# Tuning a minibinder against UbiE

The target is the bacterial ubiquinone/menaquinone biosynthesis C-methyltransferase UbiE.

Target sequence: MYPDVTELRDFYGTAMGTVVRRLIASRLRARWRNVQGLNVFGLGYPGPYLGAFRGEAARIGALMPAKQGIIAWPGEGPRQCALVDDTDLPLPDASADRILIVHGLEHCEASHRLLREVWRVLTPNGRVLLIVPNRRGVWARLDSTPFGHGRPYSRGQLDRNLQNAMFRPVDWIQALFMPPINRSLLFRSATAWERLGARLWPAFSGLILVEAVKEVYATTPKSALRSATQRLRPLPATLFAGSGDPSRSRAERSF

Starting binder: MKEIKFKSGGKTFIIKIDDPKEFEEIKKAAKEIMKVFDEDKEENKKEEKEISKELKKLFDNGEKELLFKMFKLMILDFFKDLFKSLLK

Predicted structure:
């Protein structure tokens, strides 16, 4: 079920929402340190996080699901947002270098189709970063913040969904260890709670962030469209993974 | 290897941390939290009581995961007992 977009806007206007935005934005910036010249899009309710990239990106846009509604973004100047069907994005194949999904995947009933559309839209070297509520965390259990709405994910579920959609996760981040309590004392100590929780109970963060790349396979081996000598022995079309390339995706993981 | 042994709520807890660097980072984070909690003690004590009430409410509603059970034990008194042991 999609939230009303005004509830998302209102959350990020609260003291708690401001703290959450800062905590998550620092993780996002650590992964996407420089997007100069890149096409950057967000899907869901990405406005609180995309602003950091506006002066760097060649193109930037906030794609908001029609079932959720739209808030003008940015707040000043020409708009860089659109209402979209999140399972049929209005972007050409291989046209986006970075896609942030936040307040999106957990609300979509057709999550596989959403991921396949994101796959279609990403360039071969593009990256998607997903932010979802952690099924094992406290934030997903509360109806007082947007992270308690929608379907929370375990890391295993999200990993499986990404691989089924032909993505390879390259980095997993557990974030949001501050208790979800609207009190200044917790906001003032929020960064320390992040460091403490990441070391003492990393599996129980409020959110899971995952960065993933496209798995692009070539039809080879057995498969080859190939030389004349190969036409006498057809290769099975089942594998593969490109001049060593799709099969090497595991070696590129860090962390 | 460092071992943190402390009592809270009549129970004894032991946390083992193999990496001395990780132990120092945990102490640093705990020190920062206690510093914030010790500022403006009268106002913070009021907030601590409200936080404790809200934590109990959260954990009465969510019992499925080990973290929720730990959070029932991690009402602010539990944290203060842990941090006192860490910072000795």
């Amino acid at each position: 079920m999609y939230p009303d977009v005004t509830e998302l806007r209102d959350f990020y206007g609260t003291a708690m929402g401001t703290v959450v935005r800062r905590l998550i934005a620092s993780r996002l910036r650590a992964r996407w340190r420089n997007v100069q010249g890149l096409n950057v899009f967000g899907l869901g309710y990405p406005g609180p996080y995309l602003g950091a990239f506006r002066g760097e990106a060649a193109r930037i846009g906030a794609l908001m699901p029609a079932k959720q509604g739209i808030i003008a973004w940015p707040g000043e100047g020409p708009r860089q947002c659109a209402l979209v069907d999140d399972t049929d994005l209005p972007l050409p194949d291989a046209s986006a270098d970075r896609i942030l999904i936040v307040h999106g995947l957990e609300h979509c009933e057709a999550s596989h189709r959403l991921l396949r559309e994101v796959w279609r839209v990403l360039t071969p070297n593009g990256r998607v970063l997903l932010i979802v509520p952690n099924r094992r965390g406290v934030w997903a259990r509360l109806d007082s913040t947007p992270f308690g709405h929608g379907r929370p994910y375990s890391r295993g579920q999200l990993d499986r969904n990404l691989q089924n959609a032909m993505f390879r996760p390259v980095d997993w981040i557990q974030a949001l260890f501050m208790p979800p309590i609207n009190r200044s004392l917790l906001f003032r100590s929020a960064t320390a709670w992040e460091r403490l929780g990441a070391r003492l109970w990393p599996a129980f963060s409020g959110l899971i962030l995952v960065e993933a790349v496209k798995e692009v396979y070539a039809t080879t081996p057995k498969s080859a469209l190939r030389s004349a000598t190969q036409r006498l022995r057809p290769l099975p079309a089942t594998l593969f993974a490109g001049s060593g390339d799709p099969s090497r995706s595991r070696a590129e993981r860090s962390f | 290897m460092k071992e943190i042994k402390f009592k809270s709520g009549g129970k004894t807890f032991i946390i083992k941390i193999d990496d001395p660097k990780e132990f120092e980072e945990i102490k640093k984070a705990a020190k920062e939290i206690m510093k914030v909690f010790d500022e403006d003690k009268e106002e913070n004590k009021k907030e601590e009581k409200e936080i404790s009430k809200e934590l109990k409410k959260l954990f009465d509603n969510g019992e499925k995961e080990l973290l929720f059970k730990m959070f029932k034990l991690m009402i602010l008194d539990f944290f203060k007992d842990l941090f006192k042991s860490l910072l000795k």

All structures and effects on binding here are computed estimates, untested by experiment.

## Along the binder's first helix

Q: If A29I and I33L went into the starting binder, our template, would the predicted complex be more or less stable?

A: Less stable. Binder A29 touches target L196, and isoleucine also reaches A192 and R195. L33 keeps the contacts of I33 with target A192 and W193. Nearby, binder V36 loses target S189 and binder N44 stops packing against target L185. Side-chain shape may matter here, but the two mutations cannot be judged separately.

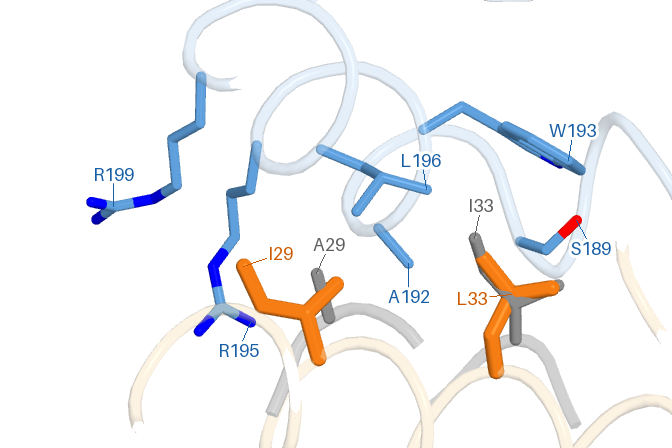
A29I and I33L near target A192, W193 and L196, with old side chains gray, new ones orange and target residues blue. These views use one predicted model apiece and draw its polar contacts as dashes; the text counts only contacts that most of the models share.

Q: Where does the N44L, K72E mutant stand relative to the template in predicted binding?

A: Far behind. Binder N44 lies against target L185 and hydrogen-bonds to R188, whereas leucine, with no polar side-chain group, only grazes R183. On the second helix, K72 has no steady partner, and E72 gains target I181 and a salt bridge to R183. However, the binder shifts, and its E47 loses both packing and a hydrogen bond with target L185, which may outweigh the gain.

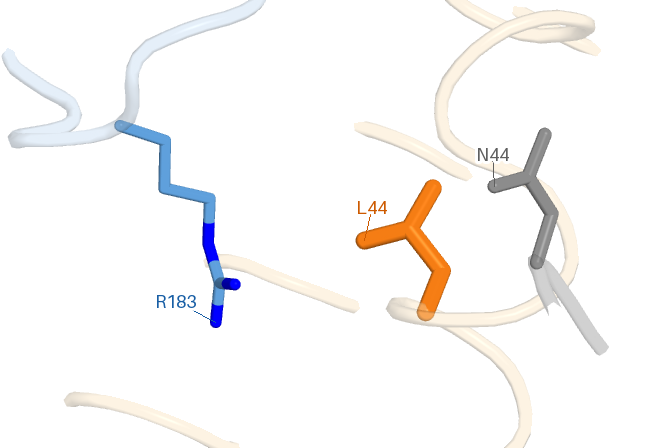
N44L beside target R183, with the old binder overlaid on the new pose.

Q: Is the E32Q, I33V mutant predicted to outperform the template?

A: No, it underperforms badly, and no reliable binding arrangement emerges. Glutamine lacks the charge for the salt bridge between binder E32 and target R195. Valine is a carbon short of I33, which rests on target A192 and W193. Either loss could be responsible.

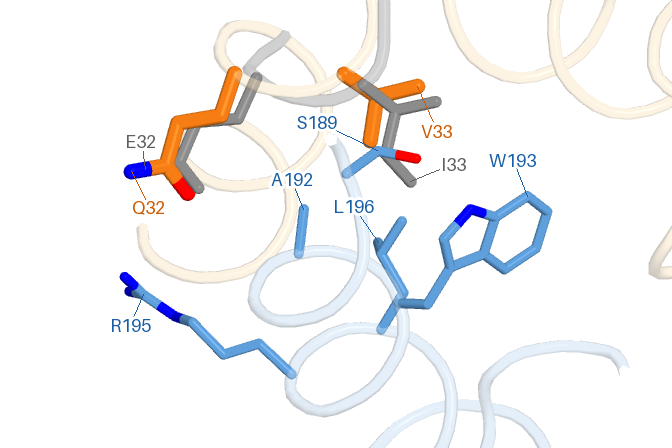
E32Q and I33V with target A192, W193 and R195.

## Around target I181 and L185

Q: Would swapping the template for the I51V, L58V, F71M mutant improve predicted binding?

A: No, it is a setback. In the first helix, V51 keeps target I181, R183 and L186 but loses L185, while V58 keeps target V138 and L142 but loses P180 and I181. In the second, methionine gives up the contact of F71 with target W201. Together they probably cover too little nonpolar surface.

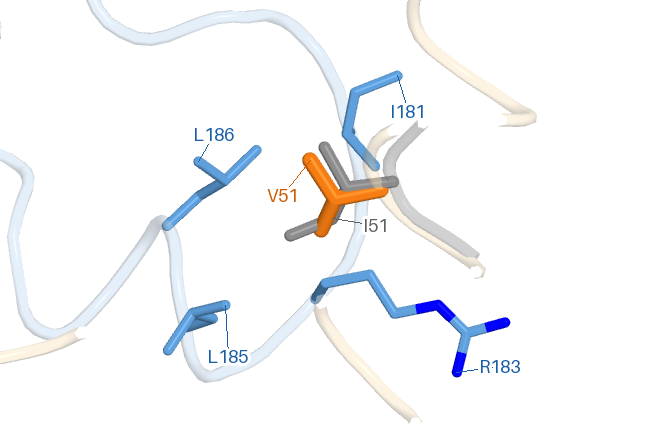
I51V among target I181, R183, L185 and L186.

Q: What impact are I51F and E65R expected to have on binding?

A: Strongly negative, with no dependable placement of the binder. Its I51 sits among target I181, R183, L185 and L186, where a rigid ring may not fit. Its second-helix E65 forms salt bridges with target R136 and R141, which an arginine would be expected to repel.

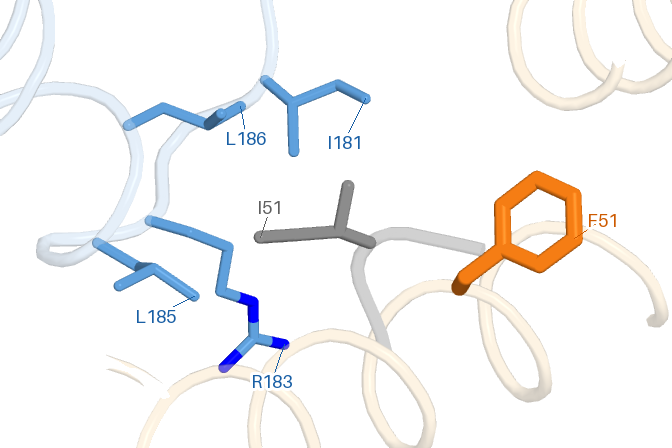
I51F near target I181, R183, L185 and L186, with the mutant overlaid on the template's pose.

## Where both binder helices meet the target

Q: With F37H and F79I, would the modelled complex be more or less stable?

A: Much less stable, and its geometry is uncertain. In the template, F37 on the first helix touches target L185, and F79 on the second touches target W193 and W201. Histidine is more polar and isoleucine lacks a broad ring, so both plausibly suit these hydrophobic partners less well.

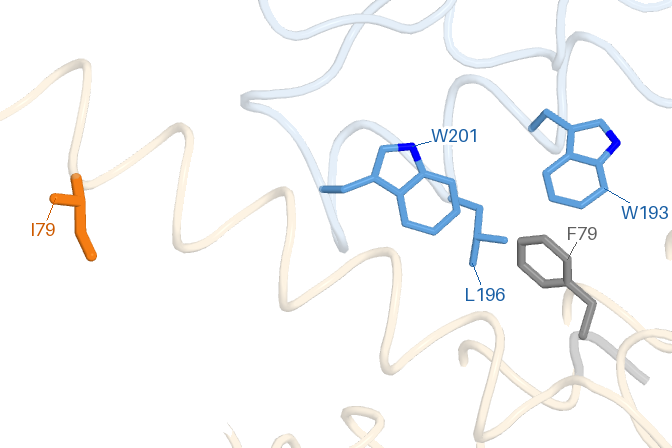
F79I near target W193, L196 and W201, with the mutant overlaid on the template's pose.

Q: Where do predictions place the F59G, K72E, L73F mutant relative to the template?

A: Ahead, so it becomes the template. Glycine removes the contact between binder loop residue F59 and target V138. Positions 72 and 73, previously without steady partners, now engage: E72 lies against target I181 and F73 against R183, whose long side chain offers a ring useful surface. The binder shifts, trading the hydrogen bond from its N44 to target R188 for a salt bridge from its D40. K72E also appeared in a much poorer mutant, so its effect may depend on its companions.

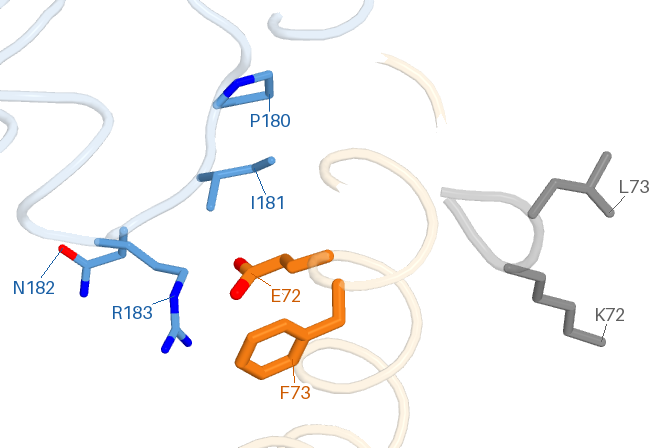
K72E and L73F beside target I181 and R183, with the old binder overlaid on the new pose.

## Facing target L185, R188 and S189

Q: Does the V36T, N44M mutant outperform this template in computed binding?

A: Yes, and both mutations are carried forward. Binder V36 packs against target L185, R188 and S189. Threonine is similar in shape but has a hydroxyl. It keeps the packing on L185 and R188 and hydrogen-bonds to S189 and the L185 backbone, while its own backbone bonds to R188. M44 exchanges the hydrogen bond of N44 with target R183 for nonpolar contact with L185. Either could contribute.

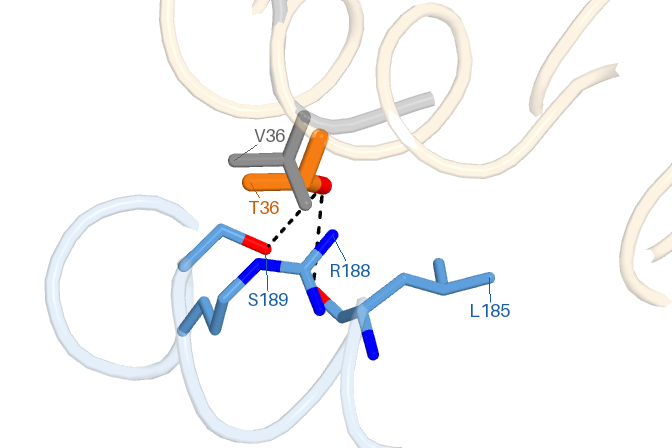
V36T with target L185, R188 and S189.

Q: Would adopting I33L and T36V be a predicted improvement?

A: No, a large setback. Binder I33 now touches target S189, A192, W193 and L196, but leucine keeps only A192 and W193. V36 loses all the hydrogen bonds of T36 and touches only target L185. Both mutants containing I33L have fallen behind, suggesting that isoleucine's branching fits better, though neither isolates it.

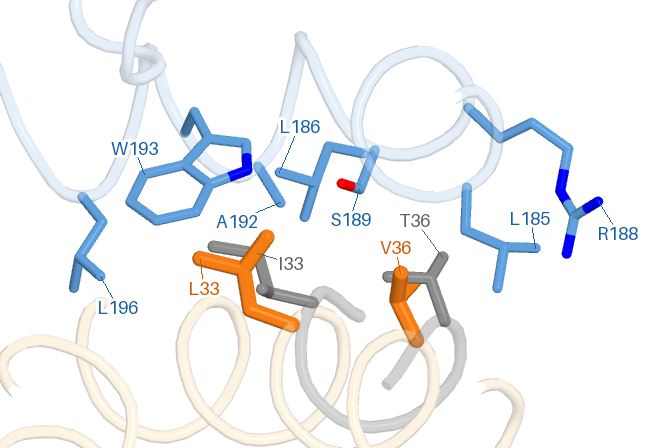
I33L and T36V along target L185, R188, S189, A192, W193 and L196.

Q: How should M44L and L76V affect predicted binding?

A: Very negatively, leaving no trustworthy model of the complex. Binder M44 touches target L185, and L76 on the second helix touches target I181. Both replacements are hydrophobic but shorter, and may not reach. Leucine at 44 has now featured in two poor mutants, each with another mutation.

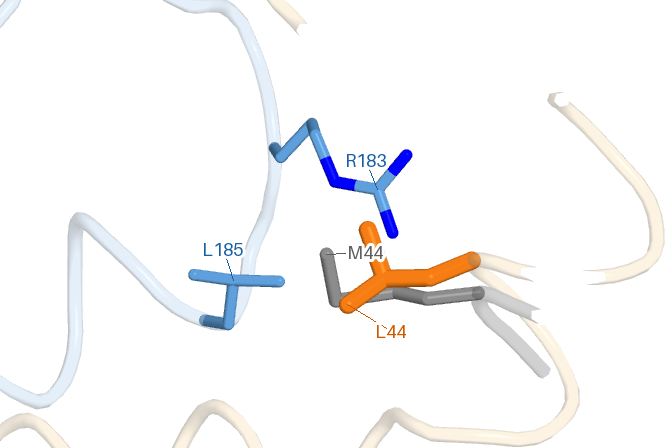
M44L near target R183 and L185.

## Facing target A192 to R199

Q: Would A29P, E32D and F37M make the predicted complex more or less stable?

A: Far less stable. Binder A29 now touches target A192, R195 and L196. Proline retains only A192 and tends to disrupt helices. D32 keeps the charge of E32 but loses the salt bridge to target R195, probably for lack of reach. M37 keeps the contact of F37 with target W193 but loses L185.

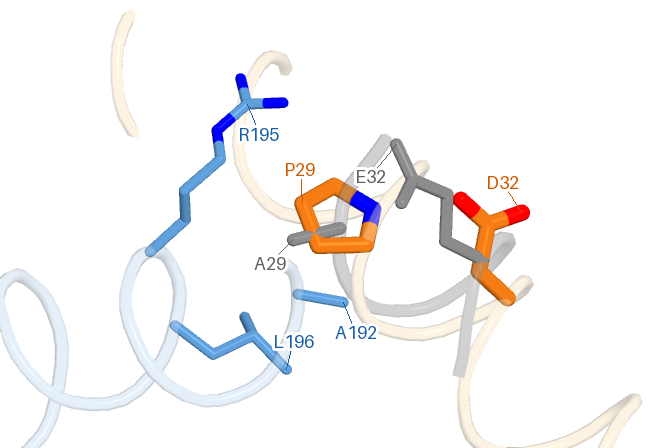
A29P and E32D opposite target A192, R195 and L196.

Q: How does the E22D, E39Y, F73Q mutant compare with the template in modelled binding?

A: It is far behind. Binder D22 preserves the packing and salt bridge of E22 with target R199. Uncharged Y39 loses the salt bridge of E39 and merely brushes target R188. Q73 replaces ring packing on target R183 with a hydrogen bond. Binder T36 also loses hydrogen bonds to target L185 and R188, so the damage may centre there.

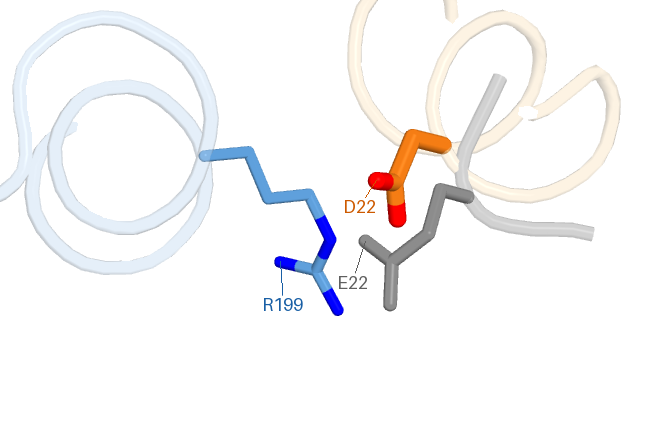
E22D beside target R199.

Q: Is the A29I, F83L mutant expected to bind better than the template?

A: Yes, and it becomes the template. Binder I29 keeps alanine's contacts with target A192, R195 and L196 and adds R199. On the second helix, F83 touches target W193 and L196, while L83 hardly reaches L196. Binder E25 gains a salt bridge to target R195, and binder L82 meets target W201. A29I fared worse alongside I33L in the starting binder, so its value probably depends on context. The smaller L83 might make room for it.

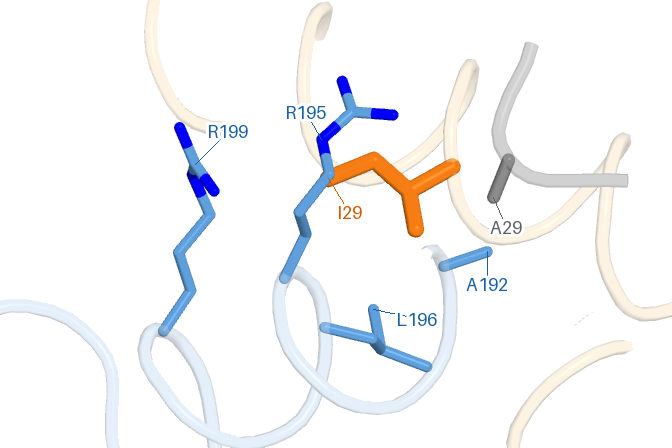
A29I against target A192, R195, L196 and R199.

## The binder's strand and first helix

Q: Would switching to the I15V, D40P mutant improve predicted binding?

A: No, it is a major setback. Position 15, on a binder strand, only skims target L200 with either side chain. P40 loses the packing of D40 on target L185 and its salt bridge to R188. The binder shifts, its K41 approaches the likewise positive target R188, and its T36 leaves target L185. Proline within the helix is the likelier cause.

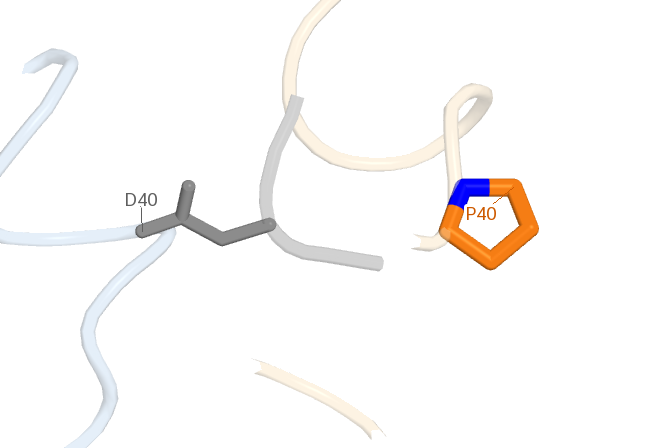
D40P with the old binder overlaid on the new pose and no target residue close enough to draw.

## What this target favors

The best design carries A29I, V36T, N44M, F59G, K72E, L73F and F83L. It has a confidently modelled interface and is predicted to bind far better than the starting binder.

Final binder: MKEIKFKSGGKTFIIKIDDPKEFEEIKKIAKEIMKTFDEDKEEMKKEEKEISKELKKLGDNGEKELLFKMFEFMILDFFKDLLKSLLK

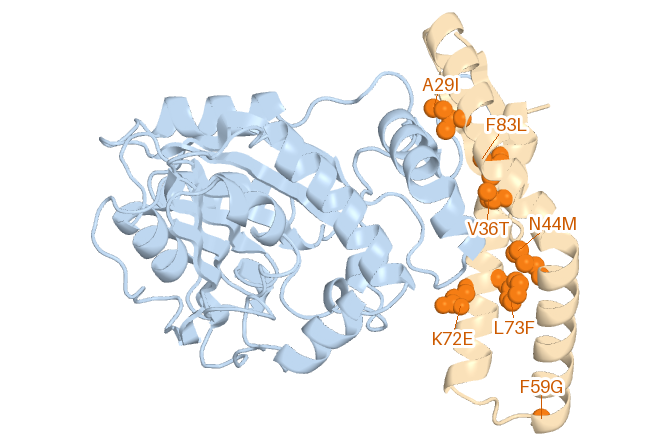
The final complex, with the target pale blue, the binder pale orange and side chains that differ from the start as orange spheres.

Since mutations came in groups, individual preferences are inferences. The predictions favor hydrophobic side chains with enough reach: binder I29 and I33 over target A192 and L196, F37 and M44 on target L185, L76 on target I181 and L186, and F79 against target W193 and W201. Binder E72 and F73 add packing on target I181 and R183, and threonine at 36 supplies hydrogen bonds around target L185, R188 and S189.

They also favor acidic partners for the target's arginines: binder E25 and E32 for R195, E39 and D40 for R188, and E47 for R183. They disfavor proline in the first helix, removing the charge at 32 or 39, shortening 32 or 76, leucine or valine at 33, and leucine at 44.